Scientist: The target is a DUF559 domain-containing protein from Pseudomonadota: MPLTTNARDLRKNQTDAERLLWQHLRNRQLCGQKFRRQFPIDSFIVDFVCLEVKLIVELDGGQHAKQIEYDEKRTEQLQKRGFKVIRFWNNDVLQNNAGVLESIRQEILNKG

The starting nanobody, numbered sequentially, is: EVQLVESGGGLVQAGGSLRLSCVASGITISDYALAWYRQPPGNERDWVATIYEEYTDYADSVKGRFTVSRDNAKNTLYLQMNSLEPEDTATYYCWDFDNEIWGQGTLVTVSS

Computed backbone of the complex, before any changes:
Amino acid sequence: MPLTTNARDLRKNQTDAERLLWQHLRNRQLCGQKFRRQFPIDSFIVDFVCLEVKLIVELDGGQHAKQIEYDEKRTEQLQKRGFKVIRFWNNDVLQNNAGVLESIRQEILNKG
Amino acid sequence: EVQLVESGGGLVQAGGSLRLSCVASGITISDYALAWYRQPPGNERDWVATIYEEYTDYADSVKGRFTVSRDNAKNTLYLQMNSLEPEDTATYYCWDFDNEIWGQGTLVTVSS
């Protein structure tokens, strides 16, 4: 990633990715499953969750080694609650939305 | 069409108890993910508790003191608040994750 990307551009990409994915998840559009956004679990706020199949979808705009470690600890805690956590880069959502949706669909079908 | 109306707020002494109600119309609450949030004076809304089917979850600050429940016959969500502290002073809101609808709020004031 360019070192000169400013904070406004990063926030815009995060917001755009979340908005685009929500457009395809809401209203039971994917496999008839109900997704909810900004959902609290153990005081974590997850980007998207399907409670029926216990699937959490998280979007990420950037990775440092420190963030990867924190994400792994968060994932472990959510897994203890019975959730599977899958993560996508914001750029993948924006540039390969169909691939992201197919991955989510496969996870839903695997848990059914 | 969907409405949530909170009630039961008031002034209570520290150490006391209060039960909040959220009467729903336009939905059958047993089928929905619902939550309580609170907004302390001059602060943002904070998550308090969630209920979905048999699943309940609580913010760390209220675990062991607050209990979320529902009465499906009355289409009503409850928040039983025990061992109240001045820090619990806030406007309490009912939230519907499915329709993304807030109630109007009910004020709880805990005096020392």

Colleague: Every structure and outcome here is predicted rather than measured.

Scientist: What do the binder mutations D57L and E100Q do?

Colleague: Asp57 forms a salt bridge with target Arg81 and hydrogen-bonds to target Asp42's backbone; Glu100 pairs with target Arg37. The step is strongly disfavored by the calculation. No reliable pose emerges, plausibly because both salt bridges go.

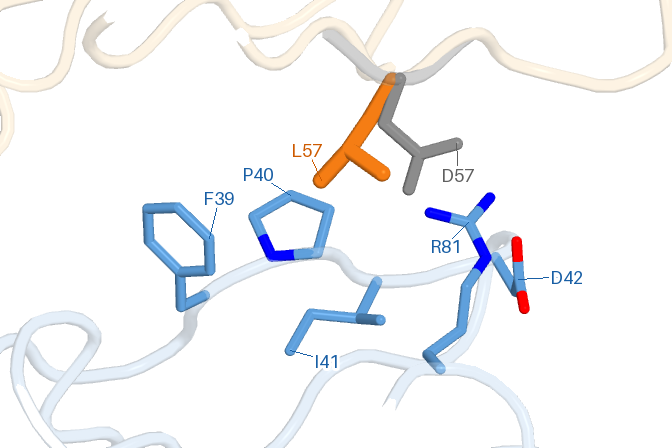
D57L overlaid on the earlier pose, old side chain gray and new orange, with target Phe39, Asp42 and Arg81 in blue. Throughout, dashed lines are the polar contacts of just the one model drawn; a bond that most other predictions lack is treated as absent in the text.

Scientist: And T56Y with F97Q?

Colleague: Thr56 has no steady contact, while Phe97 rests against target Arg36, Phe39 and Pro40. This is predicted to be very damaging. The binder's placement becomes uncertain; polar glutamine probably replaces the ring poorly, though Tyr56 could contribute.

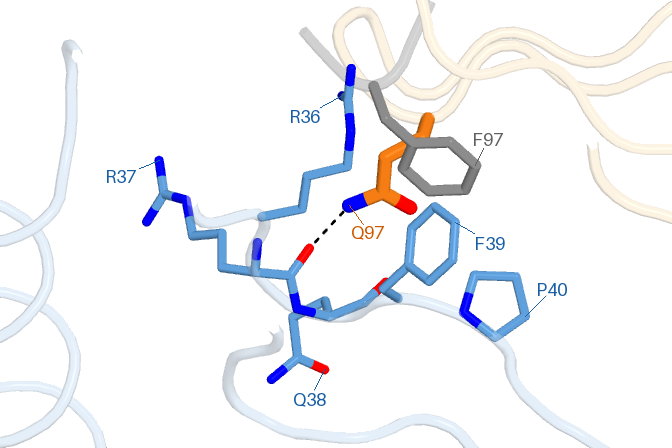
F97Q beside target Arg36, Phe39 and Pro40.

Scientist: What about Y52R and E100G?

Colleague: Tyr52 touches target Leu51, and Glu100 pairs with target Arg37. The calculation heavily disfavors the pair, finding no dependable pose. Adding positive charge and removing an acid may both suit this arginine-rich surface badly.

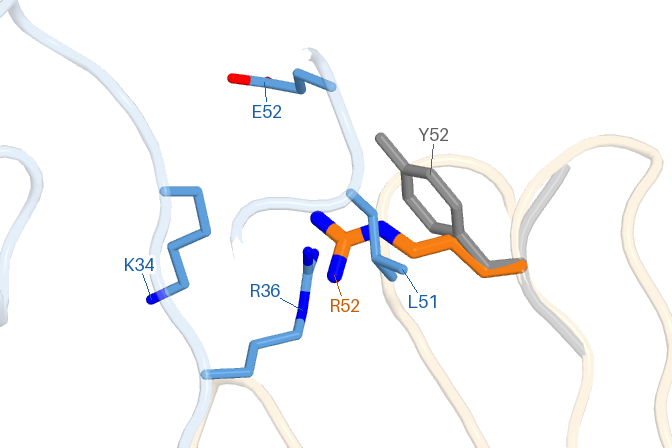
Y52R overlaid near target Lys34, Arg36, Leu51 and Glu52.

Scientist: Y55H alone?

Colleague: Tyr55 grazes target Phe39, Pro40, Ile41 and Arg81. Histidine is favored by the calculation, giving a new current lead. It only brushes Arg81, but binder Tyr52 gains packing on Phe39 and a hydrogen bond to Arg81, and binder Asp57 reaches Ile41. The smaller ring may let its neighbors settle closer.

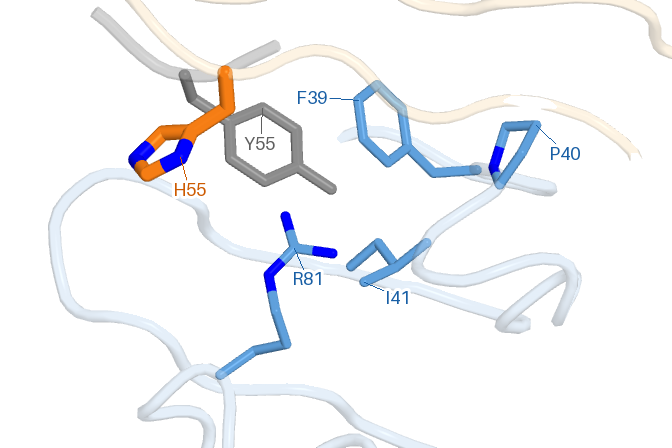
Y55H beside target Phe39, Pro40, Ile41 and Arg81.

Scientist: How do A33V and D57H fare?

Colleague: Ala33 lies against target Arg36 and Phe39; Asp57 contacts target Ile41, Asp42 and Arg81. They are predicted to be highly damaging. Val33 keeps its partners and His57 hydrogen-bonds to Asp42, but the pose shifts, and Arg81 loses both its salt bridge and its bond to binder Tyr52. Those losses may outweigh the new contacts.

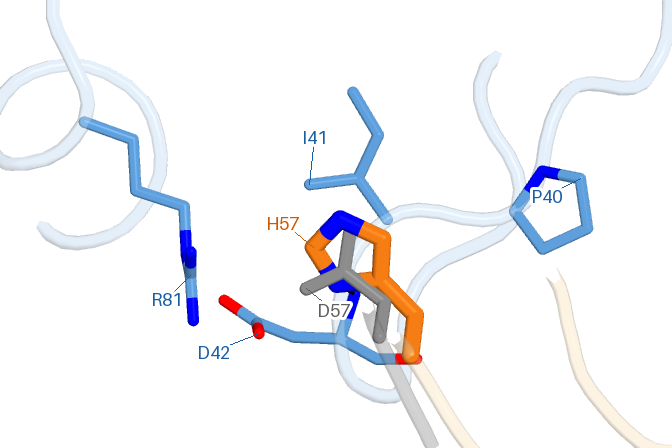
D57H beside target Ile41, Asp42 and Arg81.

Scientist: And H55M with T56I?

Colleague: His55 only skims target Arg81, and Thr56 has no stable partner. Predicted to be advantageous, both mutations join the current lead. Met55 packs against target Phe39, while Ile56 makes no steady contact. Flexible, nonpolar methionine probably suits that aromatic ring, although binder Tyr52 loses its Phe39 and Arg81 contacts and neither mutation is isolated.

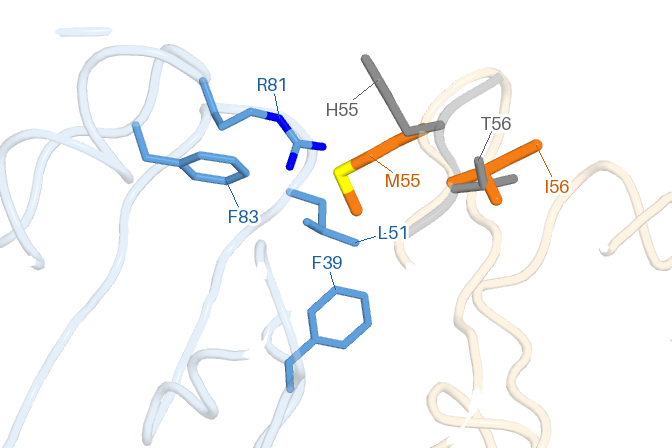
H55M and T56I with target Phe39, Leu51, Arg81 and Phe83.

Scientist: What of I29V and M55R?

Colleague: Ile29 has no lasting contact; Met55 leans on target Phe39. The calculation strongly disfavors this step. Val29 remains unengaged, and Arg55 lies against target Arg81, suggesting that hydrophobic packing is traded for charge repulsion.

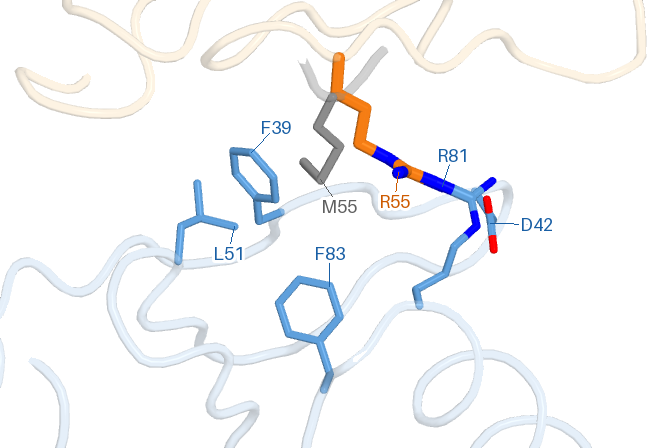
M55R near target Phe39, Arg81 and Phe83.

Scientist: A33R with T50S?

Colleague: Ala33 and Thr50 both touch target Phe39, and Ala33 also meets target Arg36. The combination is predicted to be severely damaging, with no credible pose. Arginine could crowd the site and repel Arg36, while serine gives up a methyl group for packing.

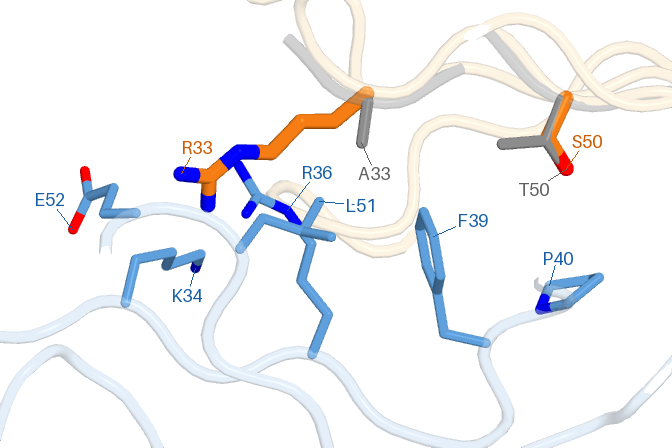
A33R and T50S overlaid near target Arg36 and Phe39.

Scientist: What does F97S do by itself?

Colleague: Phe97 spans target Arg36, Phe39 and Pro40. Serine is sharply disfavored by the calculation, and no convincing complex forms. This single mutation suggests the ring's broad packing anchors the interface.

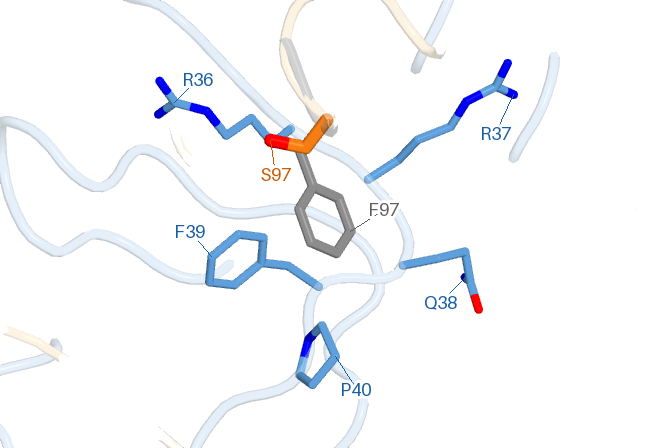
F97S overlaid near target Arg36, Phe39 and Pro40.

Scientist: And A59H with F97A?

Colleague: Ala59 grazes target Ser43, and Phe97 covers the patch just described. The step is predicted to be very damaging. His59 still grazes Ser43, but Ala97 reaches only target Phe39. Binder Glu100 gains packing on target Arg37, while binder Asp60 loses its hydrogen bond to Ser43. Alanine, though nonpolar, is probably too small.

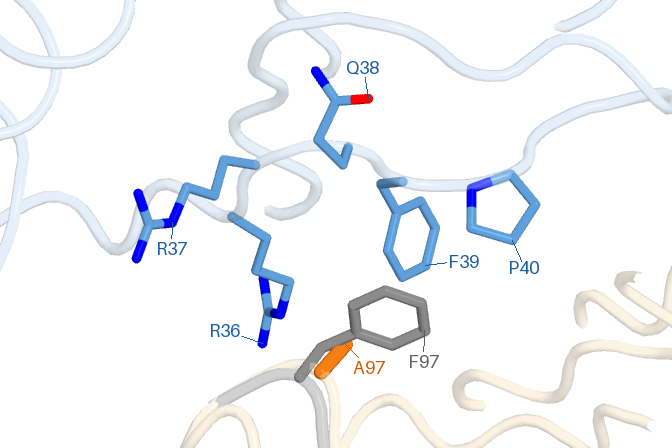
F97A beside target Arg36, Phe39 and Pro40.

Scientist: How about D98V?

Colleague: Asp98 forms a salt bridge with target Arg36 and meets target Lys34 through packing and a backbone hydrogen bond. The calculation heavily disfavors valine. The pose is unresolved, likely because a nonpolar side chain cannot complement those positive charges.

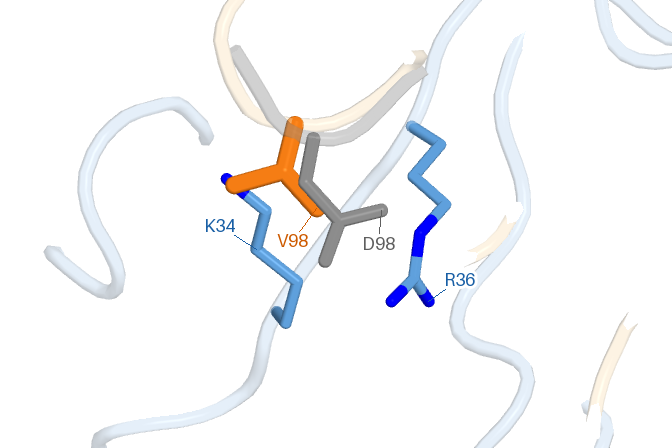
D98V overlaid near target Lys34 and Arg36.

Scientist: E53R with N99D?

Colleague: Neither Glu53 nor Asn99 steadily touches the target. The pair is favored by the calculation and enters the current lead. Arg53 forms a salt bridge with target Glu52, while Asp99 has no steady partner. The bridge is the likelier explanation, but Asp99 may contribute.

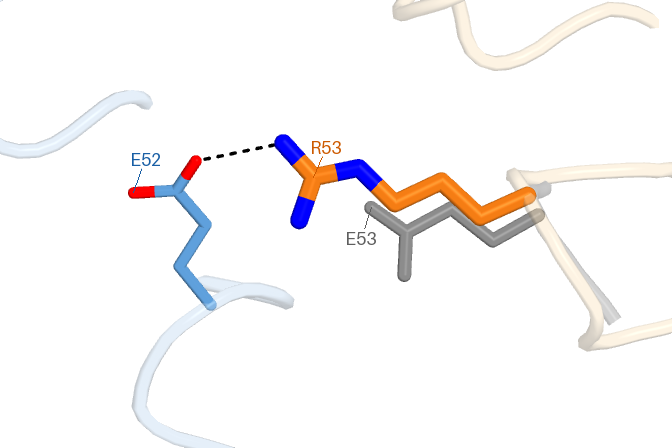
E53R beside target Glu52.

Scientist: What happens with T50Y and Y52K?

Colleague: Thr50 contacts target Phe39, and Tyr52 target Leu51. Together the mutations are predicted to be highly damaging, leaving no trustworthy pose. Tyrosine may be too bulky at 50, and lysine may cover leucine less well than a ring.

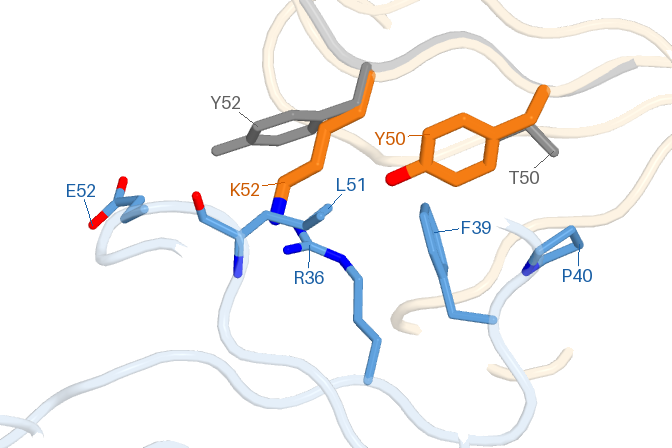
T50Y and Y52K overlaid near target Phe39 and Leu51.

Scientist: And Y52F with D98A?

Colleague: Tyr52 rests on target Leu51; Asp98 engages target Lys34 and Arg36. This is strongly disfavored by the calculation, with no clear placement. Losing the acid could suffice, as D98V suggests, so the value of tyrosine's hydroxyl stays unknown.

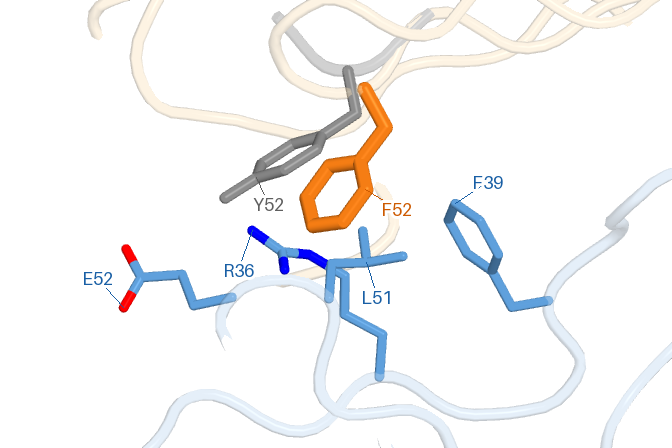
Y52F overlaid near target Phe39 and Leu51.

Scientist: What about R53E and M55Y?

Colleague: Arg53 pairs with target Glu52, and Met55 touches target Phe39. Restoring the starting residues is predicted to be severely damaging. Glu53 has no steady contact, and Tyr55 lies on target Arg81 instead. Binder Asp57 regains its hydrogen bond to target Asp42's backbone, apparently too little compensation for the lost bridge and packing.

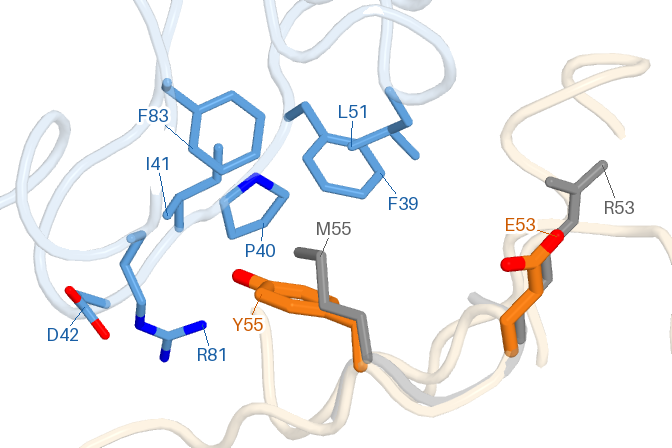
R53E and M55Y with target Phe39, Asp42 and Arg81.

Scientist: And A59G?

Colleague: Ala59 lightly touches target Ser43. Glycine is predicted to be tolerated, with essentially no change, so the current lead stays. Gly59 and binder Trp47 lose contact with Ser43, and binder Met55 moves from target Phe39 to Ile41 and Phe83. The methyl seems dispensable, and methionine may accept several hydrophobic partners.

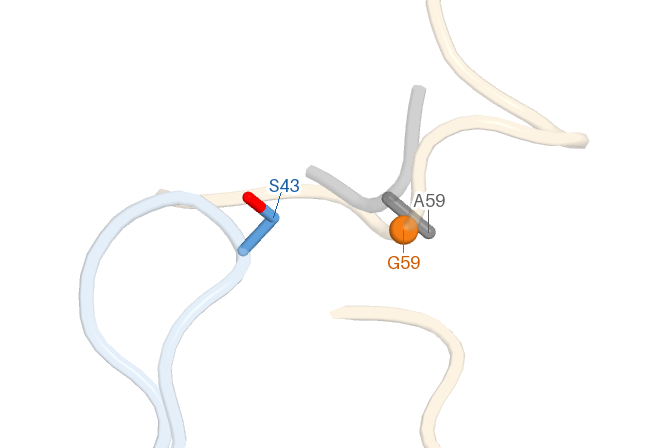
A59G beside target Ser43.

Scientist: Which design is best overall?

Colleague: The one carrying E53R, Y55M, T56I and N99D, which the calculation strongly favors over the start: EVQLVESGGGLVQAGGSLRLSCVASGITISDYALAWYRQPPGNERDWVATIYREMIDYADSVKGRFTVSRDNAKNTLYLQMNSLEPEDTATYYCWDFDDEIWGQGTLVTVSS

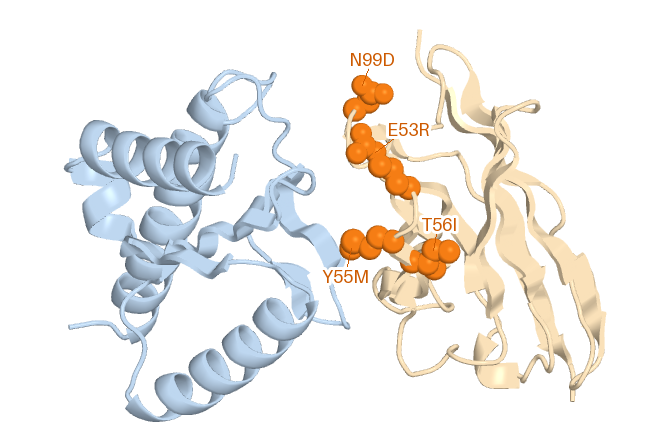
The final complex, target pale blue and binder pale orange, with side chains changed from the start as orange spheres.

Scientist: What does this target want from a binder?

Colleague: The predictions favor hydrophobic packing around target Phe39, ringed by complementary charges. The binder supplies a large ring at 97, compact residues at 33 and 50, and a flexible nonpolar chain at 55. Its Trp47 covers target Pro40 and Ser43, and its Tyr52 covers target Leu51. Binder acids at 57, 98 and 100 meet target Arg81, Arg36 and Arg37 respectively, while binder Arg53 meets target Glu52.

Single mutations argue most clearly against a small polar residue at 97 or a nonpolar one at 98. Paired mutations, less conclusively, warn against removing the acids at 57 and 100, enlarging 33 or 50, and placing positive charge at 33, 52 or 55.